Q: What chemical problem does this site on a bacterial peptidase S26 domain-containing protein pose?

A: A binder has to cover a greasy helix rich in leucine and phenylalanine while also satisfying the backbone groups and basic side chains of neighboring strands. All structures and binding effects discussed here are computed, not measured.

Q: The target is: MPGSQPPEPIQPQIGQPPPQAALSDLLALFLFRRRHMRVDGFSMAPTLVPGDLVLITPRQAGATLPALGSIVVARHPDRPATRIIKRMADVQDGGLVLLGDNPGASTDSRQFGVVPSRLLIGEVTSVVR

The starting minibinder, our first template, is: DDDDFYDEDGEWYDDTEGRANGYISRRRRKVMYRVYKSLARRNGLPVNLSQDEFMAEFKKAMQ

Computed backbone of the complex, before any changes:
Amino acid sequence: MPGSQPPEPIQPQIGQPPPQAALSDLLALFLFRRRHMRVDGFSMAPTLVPGDLVLITPRQAGATLPALGSIVVARHPDRPATRIIKRMADVQDGGLVLLGDNPGASTDSRQFGVVPSRLLIGEVTSVVR
Amino acid sequence: DDDDFYDEDGEWYDDTEGRANGYISRRRRKVMYRVYKSLARRNGLPVNLSQDEFMAEFKKAMQ
Repeated sequence: MPGSQPPEPIQPQIGQPPPQAALSDLLALFLFRRRHMRVDGFSMAPTLVPGDLVLITPRQAGATLPALGSIVVARHPDRPATRIIKRMADVQDGGLVLLGDNPGASTDSRQFGVVPSRLLIGEVTSVVR
Repeated sequence: DDDDFYDEDGEWYDDTEGRANGYISRRRRKVMYRVYKSLARRNGLPVNLSQDEFMAEFKKAMQ
């Protein structure tokens, strides 16, 4: 049947990929307003796959939290020297529920629960394939 | 040289040192070049510059 269906009121918005990097990202990289991370794991597959580069806007102190459905980089709550990249699925009790798009390859809030917001490093703004 | 730590989901690089000195790290130059190549290809343009040539032209344009 051609045509649109009305949006489902309860359907989760999962799997939105970040946009491909644009000229503004190139300028932001030059001005050190973007950081970068090379994806090497499968926790966010197929949204992000190994070899992808993500460009990240660092979180400023006092900034509002990213929107639900955003992809973020955070410190691991049990190993704070380790960084993780996950999708922001919910905010609970002042913390973040972070989930990988690929549950079978992701260690995330399904295992370690709510991530304190102070561990949030930044938001993935774009990807370079 | 500027290879980063491997984190659980990928390689993280902290090059804030470059911001203080105005130095653009080798890895950041590679990322910028990869963005340039991606932009050119998506717009149907040939990739005519090497990484060094691109960085030189980009820095000149930013003067």

What does D14W+V31T do to it?

A: This mutant is computed to be strongly unfavorable. In the template, D14 forms a salt bridge with target R35, and V31 rests against target L29, H36 and L53. The mutant cannot be placed reliably, so lost charge pairing and a hydroxyl in a greasy patch are only possible causes.

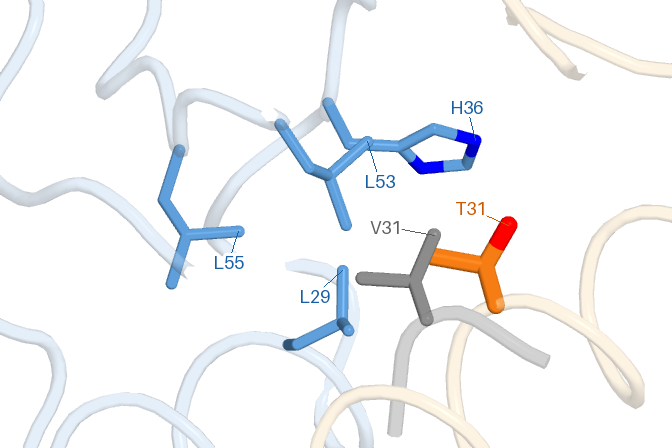
V31T, with the old side chain gray, the new one orange, and target L29, H36, L53 and L55 blue. Throughout, dashed lines are the polar contacts of just the one model drawn; the text counts only contacts that most of the models share.

Q: What about W12Y?

A: It is computed to be favorable and becomes the template. Tyrosine keeps tryptophan's packing against target R35, M37, I56, V73, R83 and I121 and adds a hydrogen bond to R35. Binder Y13 also gains backbone pairing with target H36. A smaller ring with a hydroxyl may suit this arginine-edged hydrophobic patch.

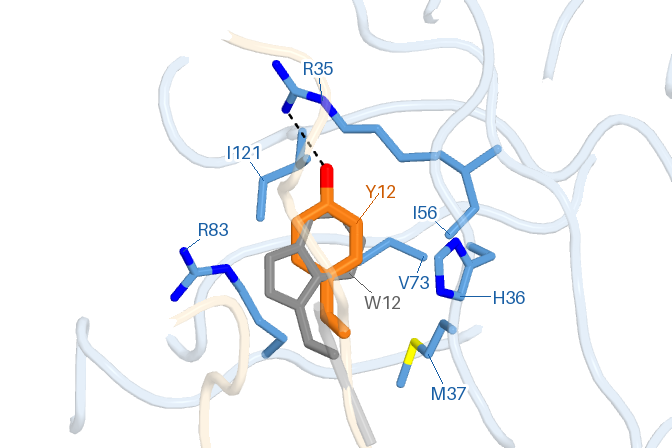
W12Y among target R35, M37, I56, V73, R83 and I121.

Q: And Y13I+R42Y?

A: The pair is computed to be very unfavorable. Binder Y13 lies against target H36, and binder R42 hydrogen-bonds to target Q20 and the A21 backbone. Either change could matter, but there is no trustworthy mutant structure to consult.

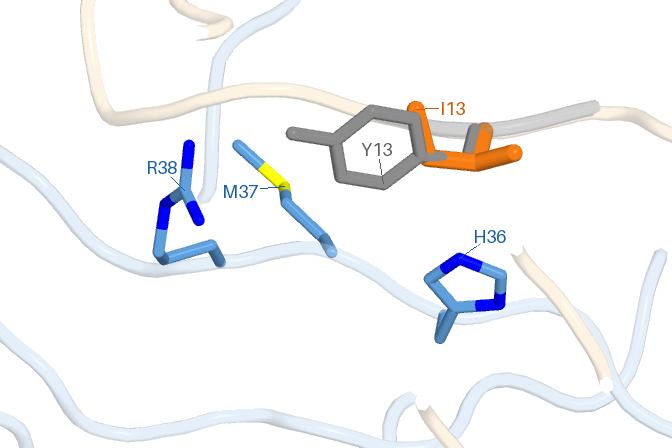
Y13I beside target H36, M37 and R38.

Q: How does R41L+K59F fare?

A: It is computed to be neutral, so the template stays. Position 41 has no lasting target contact with either side chain. F59 packs against target F30, which lysine only grazes, without evident benefit.

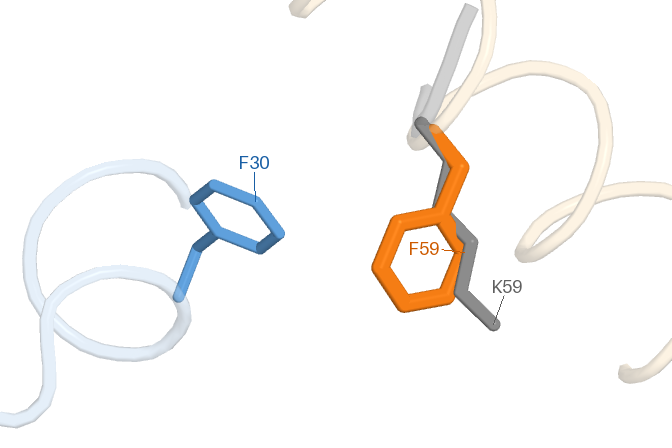
K59F beside target F30.

Q: What does V35I do?

A: This edit is computed to be unfavorable. Both side chains meet target A21, L26 and V128, so the contacts offer no explanation. Perhaps the extra carbon crowds the space.

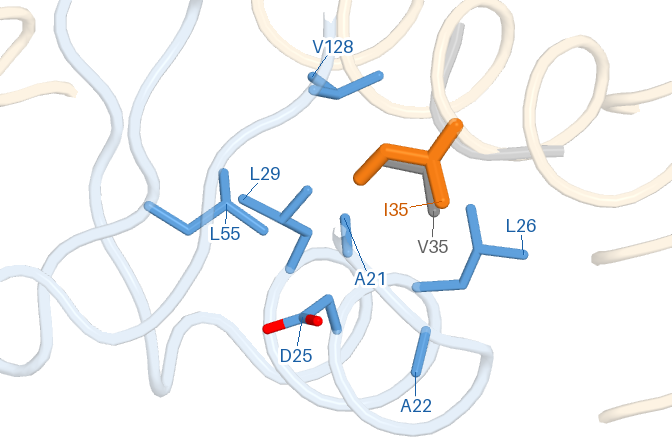
V35I near target A21, L26 and V128.

Q: And S38M+R42M?

A: That mutant is computed to be strongly unfavorable. M38 reaches target Q20, A21 and V128 more fully than serine, but M42 loses arginine's hydrogen bonds and only brushes Q20. Added packing apparently fails to replace those polar contacts.

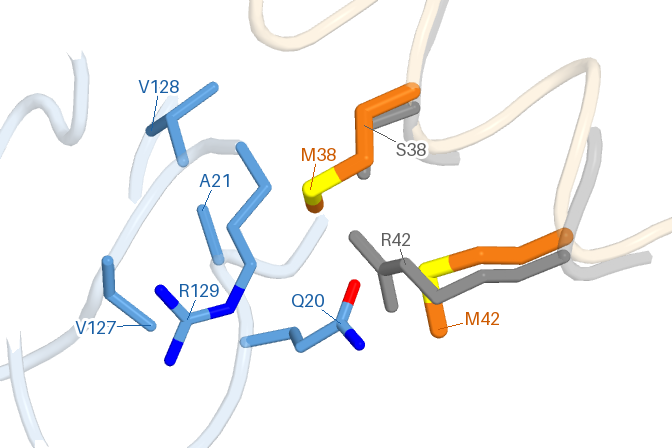
S38M and R42M near target Q20, A21 and V128.

Q: What happens with Y23Q+F58M?

A: Little change is computed, and neither edit is kept. Position 23 skims target F32 either way. M58 retains target L26 and F30 but loses L27, suggesting that a flexible hydrophobic side chain can serve here.

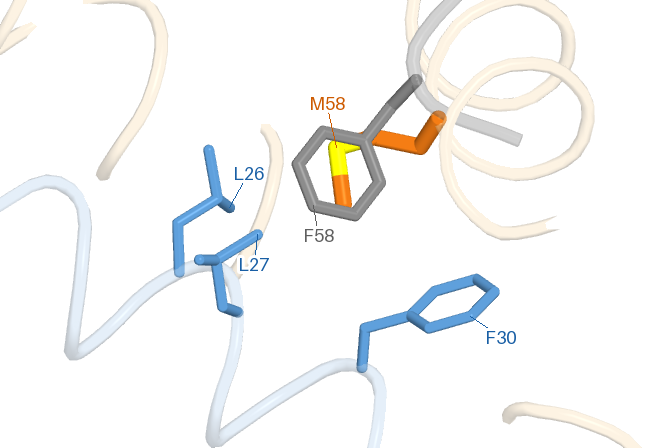
F58M beside target L26, L27 and F30.

Q: How about E11N+R34F?

A: Together they are computed to be highly unfavorable. N11 loses both backbone pairing and the salt bridge with target R38. Phenylalanine cannot reproduce binder R34's hydrogen bonds to the backbone of target G51 and V128. Binder D9 also loses hydrogen bonds, so the disruption seems to spread.

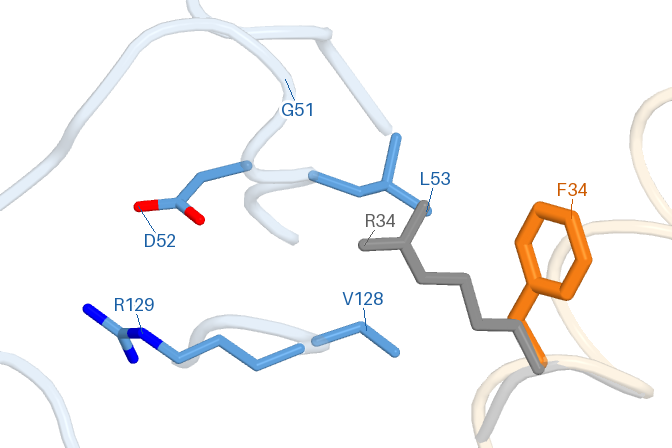
Binder R34F near target G51, L53 and V128.

Q: And M32F+M62F?

A: This is computed to be very unfavorable. Position 32 still meets target L26, L29 and F30, and position 62 still meets target L27 and F30. Binder I24 loses target F32, but the contacts explain little. Rigid rings may fit less well than pliable methionines.

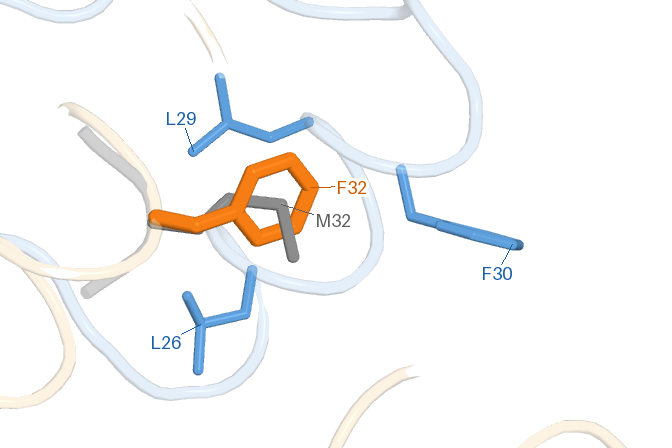
M32F beside target L26, L29 and F30.

Q: What comes of D9N+R42M?

A: The effect is computed to be strongly unfavorable. Binder D9 forms a salt bridge with target K86 and hydrogen-bonds to target D40, G41, S43 and I85. Similarly shaped but neutral, N9 holds none of these, suggesting that the charge matters. M42 also loses its hydrogen bonds, so the blame cannot be assigned.

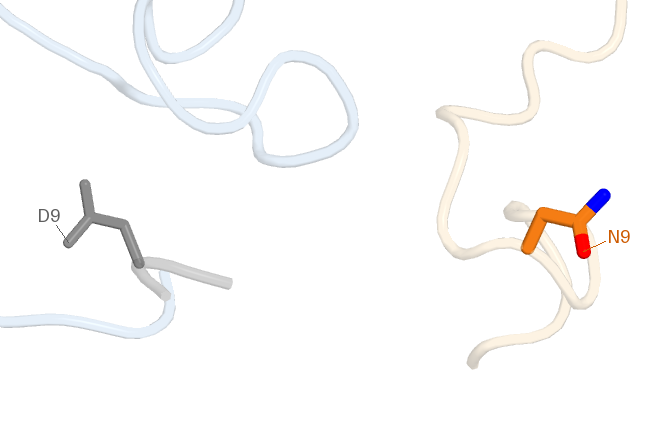
D9N, with the old binder laid onto the new pose.

Q: What about D7T+I24P?

A: The pair is computed to be favorable and is carried forward. T7 gives up aspartate's contact with target R83, while P24 keeps target F30 but loses F32. Elsewhere, binder Y6 gains target H76 and T107, and binder M55 gains target F30. Proline may stiffen its loop usefully, though neither edit is isolated.

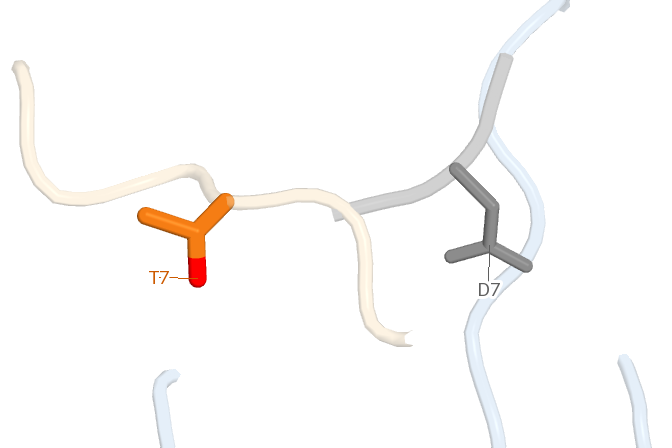
D7T, with the old binder superimposed on the new pose.

Q: And E11Y+R28T?

A: This mutant is computed to be favorable, making it the template. Y11 loses the salt bridge with target R38 but keeps the backbone pairing. T28 trades arginine's hydrogen bonds to the backbone of target L29 and R34 for packing against target L29 and H36 and a hydrogen bond to H36. Removing a positive charge near target R35 may also help, although either edit could contribute.

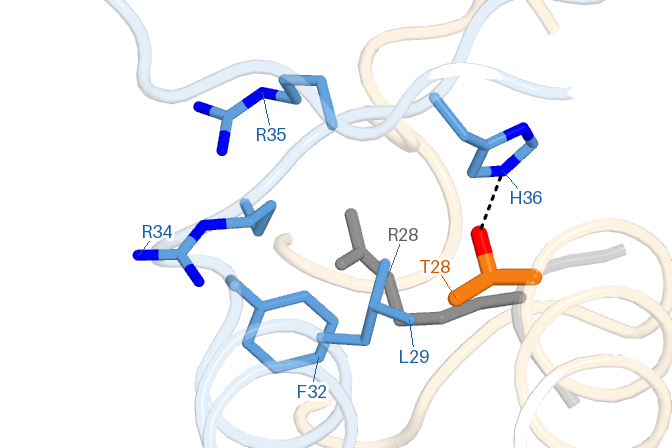
R28T among target L29, F32, R34, R35 and H36.

Q: What does Y12R+G18F do?

A: It is computed to be highly unfavorable. F18 packs against target F32, which glycine hardly reaches, but R12 loses all of tyrosine's contacts, and binder E8 and D9 lose polar interactions. A positive charge probably sits poorly on a hydrophobic patch flanked by target R35 and R83.

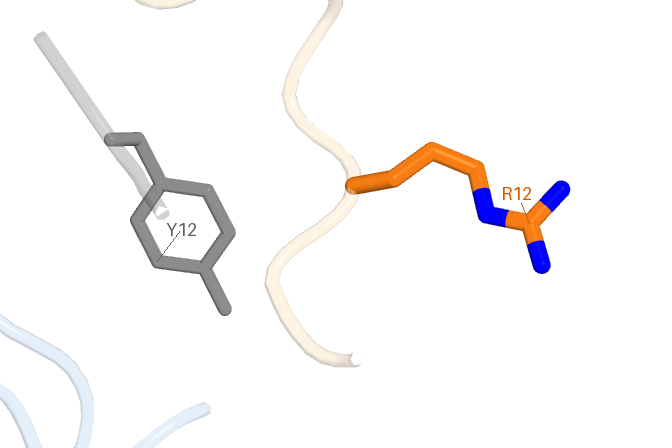
Y12R, with the old binder overlaid on the new pose.

Q: How does G18W+F54L compare?

A: The combination is computed to be unfavorable. W18 gains packing against target L31 and F32 and a hydrogen bond to the F30 backbone. However, L54 loses phenylalanine's contact with target L26, and binder D14 lets go of target R35. These losses may outweigh the gains.

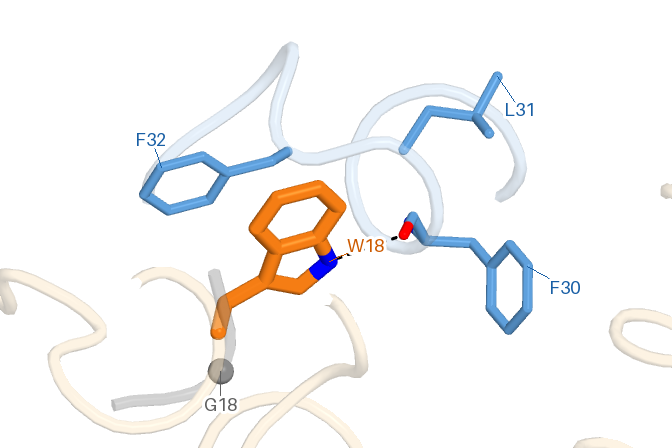
G18W beside target F30, L31 and F32.

Q: And G18A+T28R?

A: That pair is computed to be strongly unfavorable. A18 makes no stable target contact, and R28 regains its backbone hydrogen bonds but loses target H36. This fits a preference for threonine at 28, although replacing glycine could itself be costly.

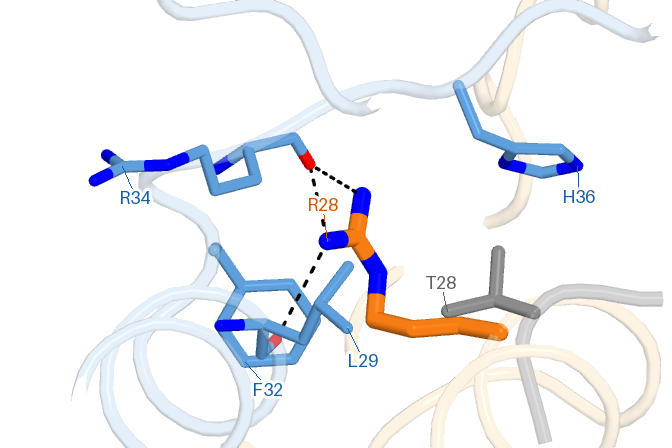
T28R among target L29, F32, R34 and H36.

Q: What about P24V+M32A?

A: It is computed to be unfavorable. V24 touches target F30 and F32 just as proline does, whereas A32 keeps target F30 but no longer reaches L26 or L29. A packing gap or a looser loop could be responsible.

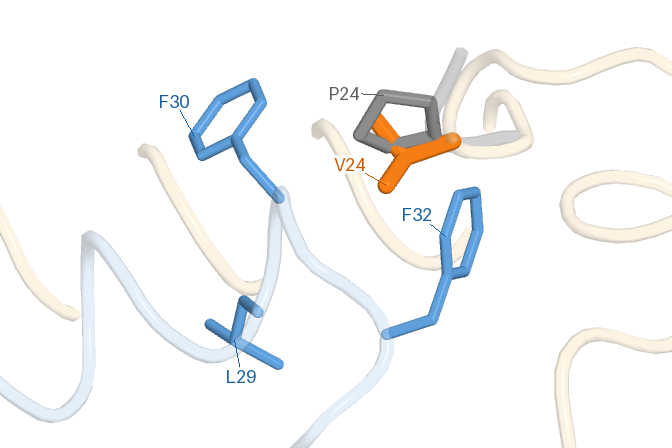
P24V beside target L29, F30 and F32.

Q: Which design comes out best overall?

A: The one carrying D7T+E11Y+W12Y+I24P+R28T, which is computed to be far more favorable than the start: DDDDFYTEDGYYYDDTEGRANGYPSRRTRKVMYRVYKSLARRNGLPVNLSQDEFMAEFKKAMQ

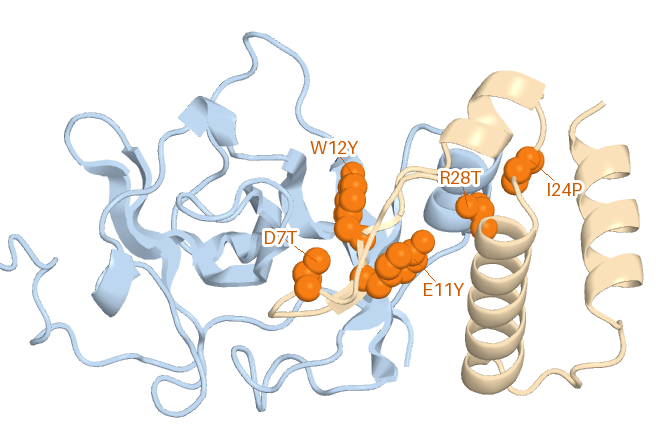
The final complex, with the target pale blue, the binder pale orange and the changed side chains as orange spheres.

Q: So what does this target want from a binder?

A: Along the target's strands, the predictions favor binder D9 facing target K86, backbone pairing through binder positions 11 and 13, and tyrosine at 12, the only improvement traced to a single edit. Against the target's helix, they favor hydrophobic side chains of fitting size: binder P24, V31, M32 and V35, backed by F54, F58 and M62. They also favor a small, neutral threonine at 28 and arginines at binder positions 34 and 42 to hydrogen-bond to target backbone.

They disfavor isoleucine at 35. On the weaker evidence of paired edits, they also argue against neutralizing binder D9, putting arginine at 12, replacing G18, or swapping M32 for a ring or a short side chain. Extra contacts alone do not ensure better predicted binding.